The target was a CHAD domain-containing protein from Phaeodactylibacter sp., or possibly one domain of it. Its site combined a helical surface, bearing aromatic and charged side chains, with a largely hydrophobic loop and strand near the C-terminus.

Target sequence: MPNADYHTERQPTTSWIKELKFYEKEIESCERSLEEIITNIRTTRDLILAEHFQNQFILQRYNLRRLKHQLKWLARGPEEALQILLEEVRYFIRTFKALLQEFDRFMAPFFHLQVLPFLANHPA

Starting minibinder, 94 residues: MLKPVKRLFPIEINGVILRIDVYLDEDGNIVVEVQVYFFDDDDVEDKLDKTVTFAVKYNGKIYPVTVDLKKDVEVAEDDDDDAYVRVKVKIPVQ

Computed backbone of the complex, before any changes:
């Protein structure tokens, strides 16, 4: 019998690597957007926040690349080591999404066009 | 001072992760490009069988946008690691 469970387990590792690549591209996009608005910053508070986000994106890119590299090496490694790494990946994604939400709030005043998650008041 | 800027960020609407690019064309119309991202190869058909609703705010006015991911598709392919579908919608500004 082919090992169907084995194939299913390999797919989750590939999915995590794709998701990390997506966030790596998102960091680059965020950095470009920040550079575009820096000349429009008029307050010391906003300058401090802009530098804070720049530093956070540098750190997050480093952590993201490390996690992605470790995932590639552990894809066929011990299951216990892989599960520990996946917990670290889930923690990274959660904290990175929170950083993006903070960044989006900081950036919003600098744009004419904004996207709102328009919920049609459709109670589930 | 304010920029009519493309803004690309990931959001999750109805279980689908999207990047939404919004900008103005030469005629002053709002153009919305929606990119749908797949992190695994499972359930692609189910992921695209959805309508996504959100809003664009411009000059104090709110423009509802509804995108049918199967119907309005303009296919774009990326490198082998990023499979996504692009949908483009034009909204006349009154």
């Amino acid at each position: 019998m082919p090992n169907a469970d084995y194939h299913t387990e390999r797919q989750p590792t590939t999915s995590w690597i794709k998701e990390l690549k997506f966030y790596e591209k998102e960091i680059e996009s965020c950095e470009r957007s920040l550079e575009e608005i820096i000349t429009n910053i008029r307050t010391t508070r906003d300058l401090i926040l802009a530098e804070h986000f720049q530093n956070q994106f540098i750190l997050q890119r480093y952590n993201l690349r490390r996690l992605k590299h470790q995932l590639k090496w552990l894809a066929r490694g011990p299951e216990e080591a892989l599960q520990i790494l996946l917990e670290e990946v889930r923690y990274f994604i959660r904290t990175f999404k929170a950083l993006l939400q903070e960044f989006d709030r900081f950036m919003a005043p600098f744009f004419h066009l904004q996207v709102l998650p328009f919920l049609a008041n459709h109670p589930a | 001072m304010l920029k009519p800027v493309k803004r690309l960020f990931p959001i999750e609407i109805n279980g689908v992760i999207l990047r939404i690019d919004v900008y103005l064309d030469e005629d002053g119309n709002i153009v919305v490009e929606v990119q749908v991202y797949f992190f695994d190869d499972d359930d692609v058909e189910d992921k695209l069988d959805k309508t996504v609703t959100f809003a664009v705010k411009y000059n104090g006015k709110i423009y509802p946008v509804t995108v049918d991911l199967k119907k309005d598709v303009e296919v774009a392919e990326d490198d082998d690691d990023d499979a996504y579908v692009r949908v483009k919608v034009k909204i006349p500004v009154q």

All structures and effects on binding described here were computed, and none was measured. In the starting model, binder residues P10, I17, R19, Y37 and F39 surrounded target F22, while the binder's fourth strand paired with the backbone of target Q114 and L116. Each design was made by mutating the best binder so far, termed the parent.

The first design combined K to M at position 3 with F to Q at position 39. K3 had shared a backbone hydrogen bond with target H112, and F39, in a loop, had bonded to target S15 and lain against K18, E19 and F22. Predicted affinity fell sharply. No reliable pose emerged, but a polar glutamine was plausibly a poor substitute for the ring.

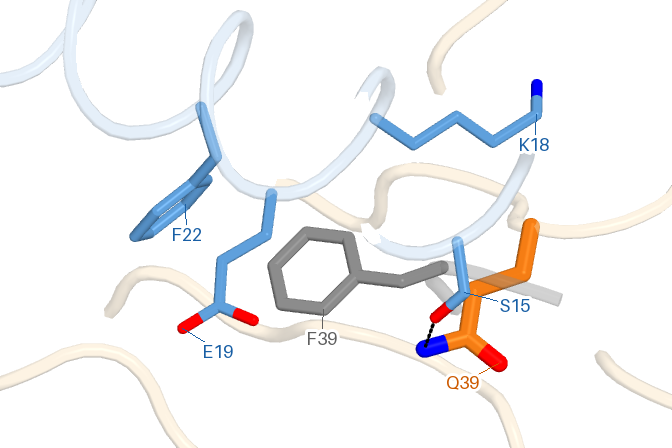
F to Q at position 39, with the old side chain gray, the new one orange and target S15, K18, E19 and F22 blue. Only one of the repeated predictions is pictured each time, with dashes for its possible hydrogen bonds; the discussion ignores those that don't recur across predictions.

F to A at position 39 was next paired with D to E at position 82, whose aspartate had formed a salt bridge with target K25. This design came out far behind in the prediction and could not be placed with confidence. Since glutamate preserved the charge, loss of the ring was the likelier cause.

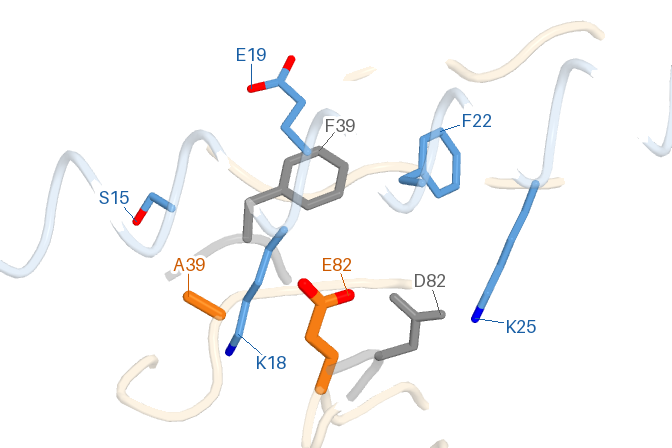
F to A at position 39 and D to E at position 82, overlaid on the parent's pose, with target F22 and K25.

F to K at position 9 accompanied A to G at position 55. F9 had grazed target E26 and D104, and A55 had met target L116 through both packing and a backbone hydrogen bond. Computed binding went down, and the pose was too uncertain to show why.

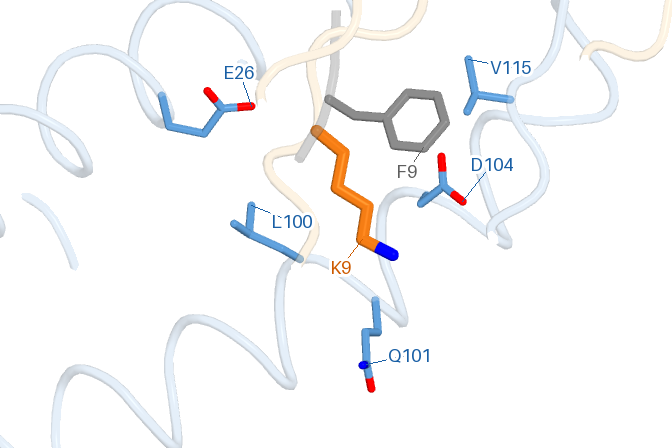
F to K at position 9, with target E26, D104 and V115.

P to L at position 4 and I to W at position 17 replaced a proline that skimmed target H112 and an isoleucine resting on target F22. The pair was predicted to be severely damaging. No dependable pose remained, although the bulky indole may have crowded the cluster around target F22.

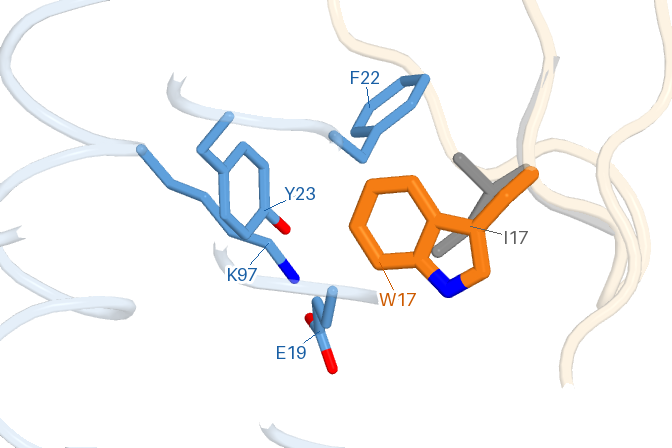
I to W at position 17, overlaid on the parent's pose, with target E19, F22 and Y23.

V to N at position 5 came with P to V at position 10. V5 had scarcely reached target F111, whereas P10 had lain against target F22 and E26. The modelled interface improved, and this design became the parent. N5 now packed against target F111, and V10 kept the proline's partners. Valine may have suited the first strand better, since proline lacks a backbone NH, but neither mutation was tested alone.

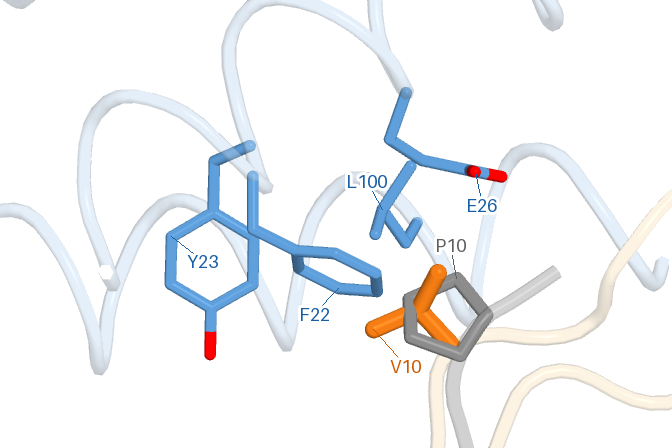
P to V at position 10, with target F22, Y23 and E26.

Three binder residues touching target F22 then changed together: I to Y at position 17, Y to L at position 37 and F to Q at position 39. Computed binding dropped steeply, leaving no trustworthy pose. The cluster probably depended on the shapes of its side chains.

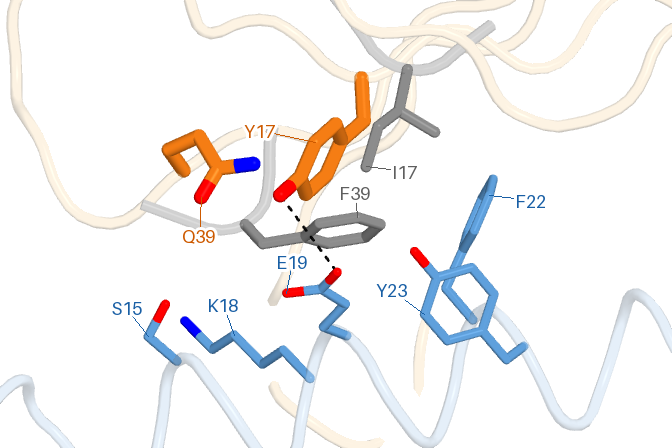
I to Y at position 17 and F to Q at position 39, with target E19, F22 and Y23.

Another design carried L to I at position 8, R to T at position 19 and Y to F at position 58. L8 had contacted target E26, R19 had brushed target E26 and S29, and Y58 had rested on target H112 and L113. It came out well behind in the prediction. Without a credible pose, the loss could not be assigned to any one mutation.

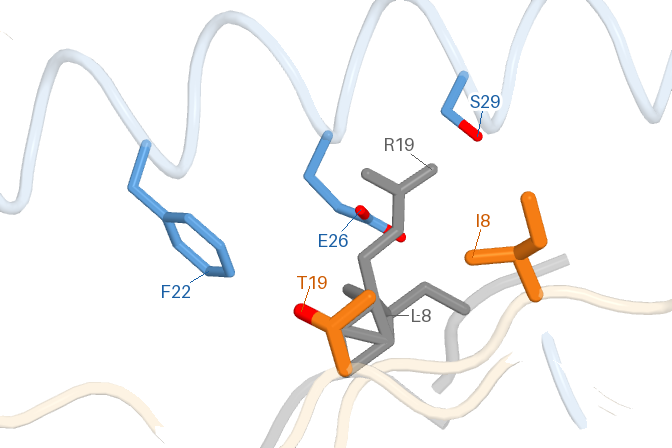
L to I at position 8 and R to T at position 19, overlaid on the parent's pose, with target F22, E26 and S29.

P to L at position 4 returned alongside I to F at position 13 and D to G at position 81. P4 and D81 had only grazed target F111 and K25, respectively, and I13 had no stable partner. Predicted affinity rose, and all three mutations were carried forward. L4 nestled against target E36, I37 and F111 and formed backbone hydrogen bonds with F110 and H112. F13 reached target N121, G81 made no lasting contact, and binder I20 left target V115. Leucine plausibly helped by supplying both a hydrophobic side chain and a backbone NH.

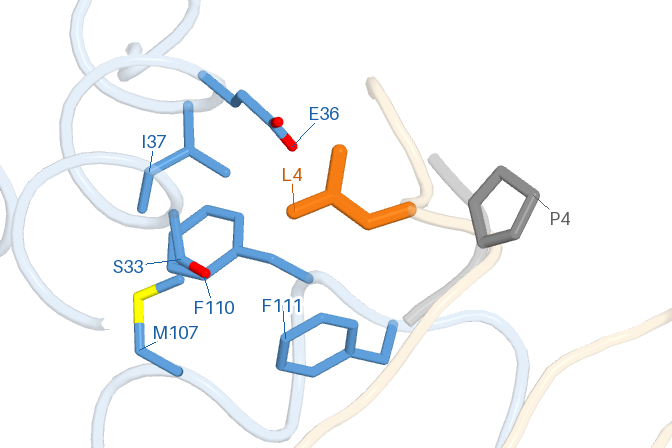
P to L at position 4, with the old binder overlaid on the new pose and target E36, I37, F110 and F111.

D to E at position 21, which had no steady partner, was combined with A to G at position 55, opposite target L116. This was predicted to be advantageous and gave the next parent. G55 kept the backbone bond but lost the packing, E21 remained unengaged, and binder K3 gained contact with target F110. The contacts at the mutated positions did not explain the gain.

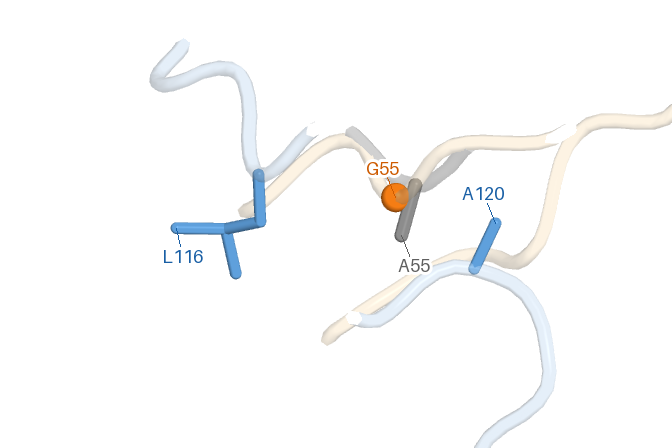
A to G at position 55, with target L116 and A120.

F to Y at position 39 and F to I at position 54 altered the ring beside target F22 and another resting on target V115. The modelled interface deteriorated markedly. Y39 retained target S15 and E19 and reached Q11, but left K18 and F22, while I54 merely brushed target L119. New hydrogen bonds elsewhere apparently could not offset the lost aromatic packing.

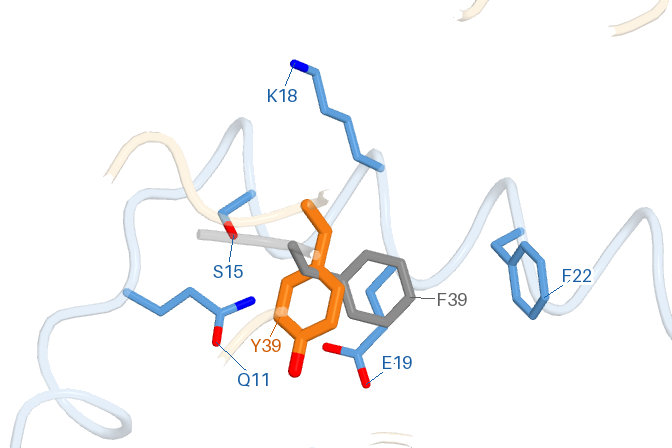
F to Y at position 39, with target Q11, S15, K18, E19 and F22.

R to K at position 7 and E to Q at position 12 changed the salt-bridge partners of target D104 and K97, respectively; R7 had also touched target A108 and F111. Computed binding went down. K7 kept its bridge but exchanged target A108 for V115, and Q12 hydrogen-bonded to target E19, Y23 and K97. Neutral bonds may have been worth less than the charge pair.

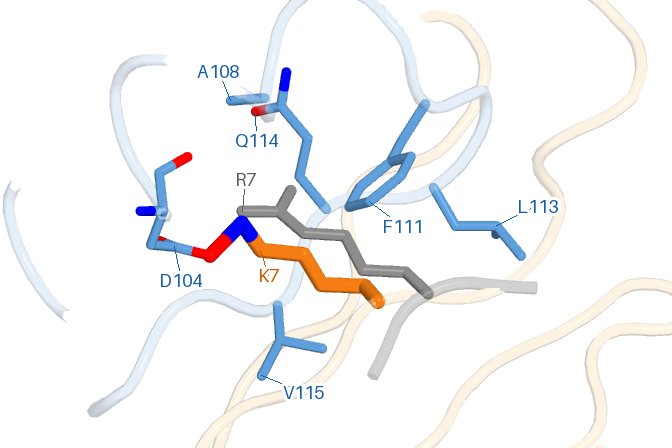
R to K at position 7, with target D104, A108, F111 and V115.

L to M at position 2, E to M at position 12 and V to Y at position 22 affected a backbone bond to target N40, the bridge to target K97 and packing on target L113. Predicted affinity fell substantially. M2 kept its bond, M12 lay against target Y23 and K97, and Y22 spread over target L113, Q114 and V115. Binder L4, R7 and V10 each lost a contact, suggesting that tyrosine's bulk disturbed the fit, although the missing charge could also have contributed.

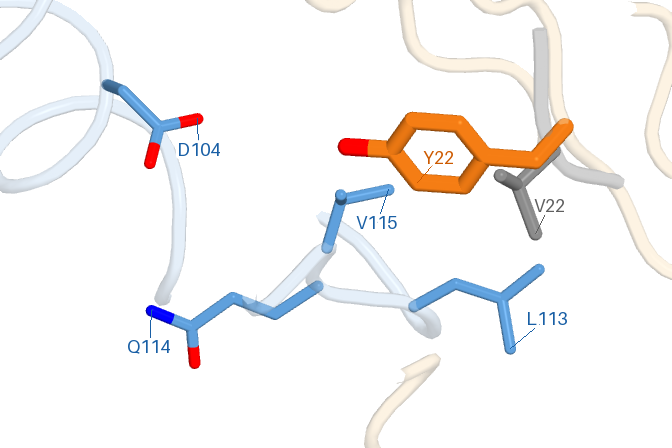
V to Y at position 22, with target L113, Q114 and V115.

F to K at position 9 was revisited with V to A at position 22 and R to Y at position 86. F9 had touched target V115, V22 had touched target L113, and R86 had no regular contact. The combination was predicted to be tolerated, with little change, and the parent was retained. K9 formed a salt bridge with target D104 and bonded to the backbone of V115, perhaps balancing the sparser packing of binder A22. Y86 stayed unengaged.

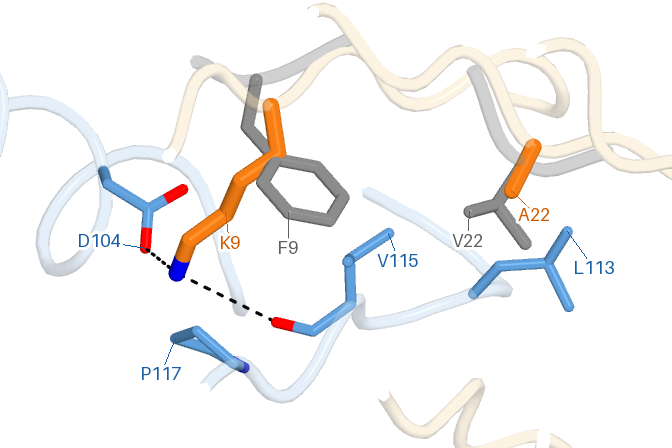
F to K at position 9 and V to A at position 22, with target D104, L113, V115 and P117.

V to A at position 10, against target F22 and E26, was paired with G to P at position 55, which had bonded to target L116. The design came out behind in the prediction. P55 kept a backbone bond and packed against target L116, P117 and F118, but A10 hardly reached its partners. The shorter side chain may have cost more than the proline added.

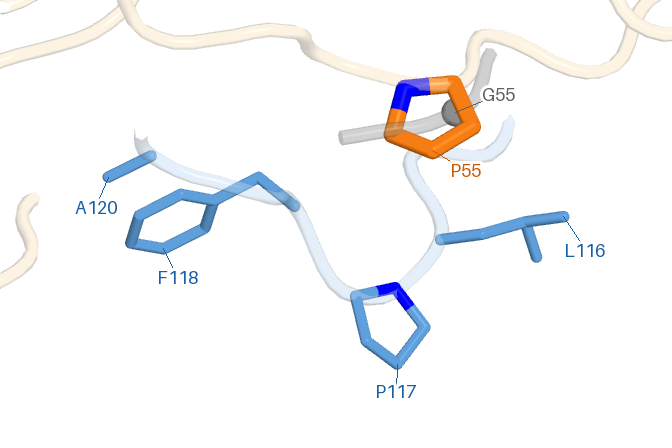
G to P at position 55, with target L116, P117 and F118.

F to Y at position 39, beside target F22, recurred with I to D at position 62, which had rested on target L116. Computed binding went down heavily. Y39 touched only target K18, and D62 placed a charge against hydrophobic target L116. Both changes were plausibly unfavorable.

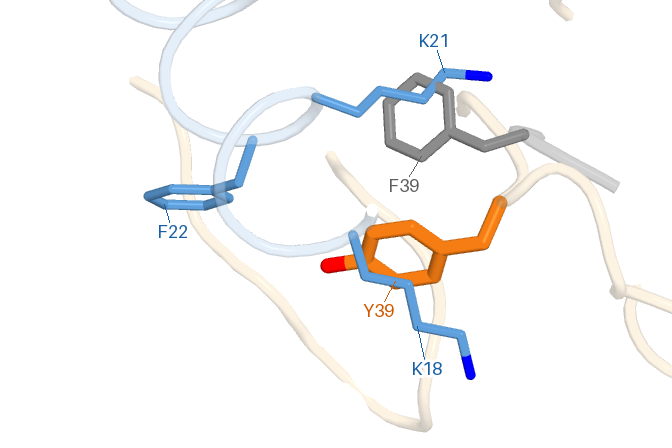
F to Y at position 39, with the old binder overlaid on the new pose and target K18, K21 and F22.

R to H at position 19 was combined with F to E at position 38. In this parent, R19 had a salt bridge to target E26 and a hydrogen bond to S29, and the backbone of binder F38 bonded to target K18. The modelled interface deteriorated greatly, with no reliable pose. Histidine's shorter reach or the new charge may have been responsible.

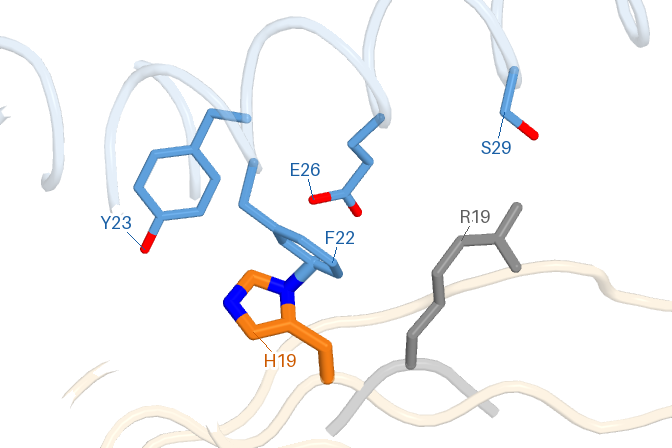
R to H at position 19, with target F22, E26 and S29.

L to H at position 4 and R to V at position 19 replaced the leucine against target E36, I37 and F111 and the arginine facing target E26 and S29. Predicted affinity was essentially unchanged, so the parent stood. The pose shifted: H4 disengaged and binder K3 lost contacts, but V19 met target F22, binder N5 met target F111, and binder R7 and L8 took over target E26 and S29. This rearrangement probably compensated for the losses.

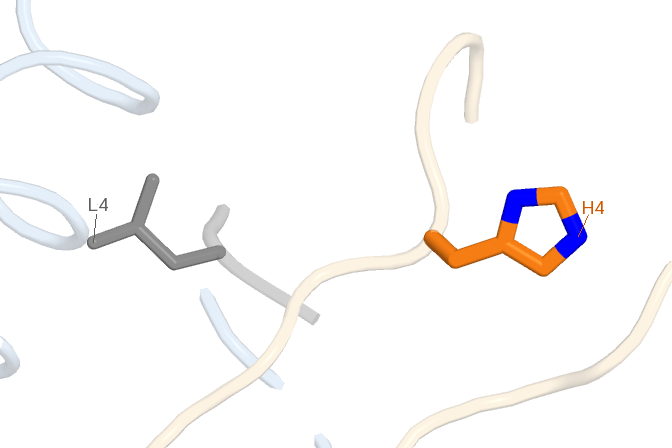
L to H at position 4, with the old binder overlaid on the new pose and no target residue near enough to draw.

The best design overall carried P to L at position 4, V to N at position 5, P to V at position 10, I to F at position 13, D to E at position 21, A to G at position 55 and D to G at position 81. It came out far ahead of the start in the prediction, with a confidently modelled interface.

Final sequence: MLKLNKRLFVIEFNGVILRIEVYLDEDGNIVVEVQVYFFDDDDVEDKLDKTVTFGVKYNGKIYPVTVDLKKDVEVAEDDDGDAYVRVKVKIPVQ

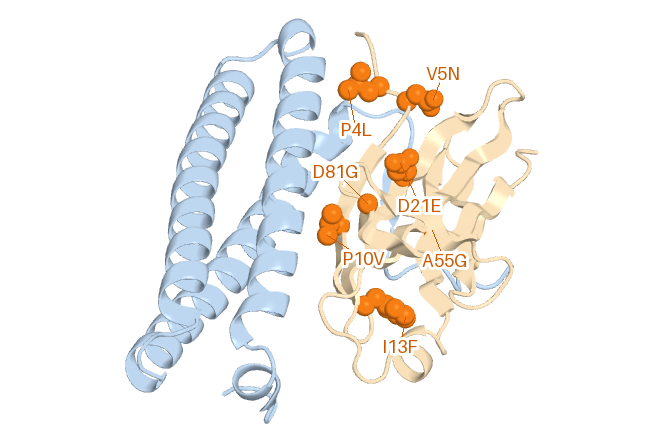
The final complex, with the target pale blue, the binder pale orange and side chains differing from the start as orange spheres.

Overall, the predictions favored a binder that enclosed target F22 with the hydrophobic and aromatic side chains of V10, I17, Y37 and F39. Every design that replaced F39, even with tyrosine, fared far worse, although each carried other mutations. Along the target's C-terminal loop and strand, they favored backbone pairing through binder positions 3, 4, 55 and 57, with F9, V22, L24, F54, V56, Y58 and I62 covering target L113, V115 and L116. Complementary charges completed the interface: binder R7 with target D104, E12 with target K97, R19 with target E26, and D78 and D80 with target K25. Binder L4 and R19 were replaceable together when the pose adjusted. With the caveat that mutations were always tested in groups, the predictions disfavored proline or alanine at position 10, large aromatics at 17 or 22, an uncharged residue at 12, loss of the ring at 54, and acidic side chains at 38 or 62.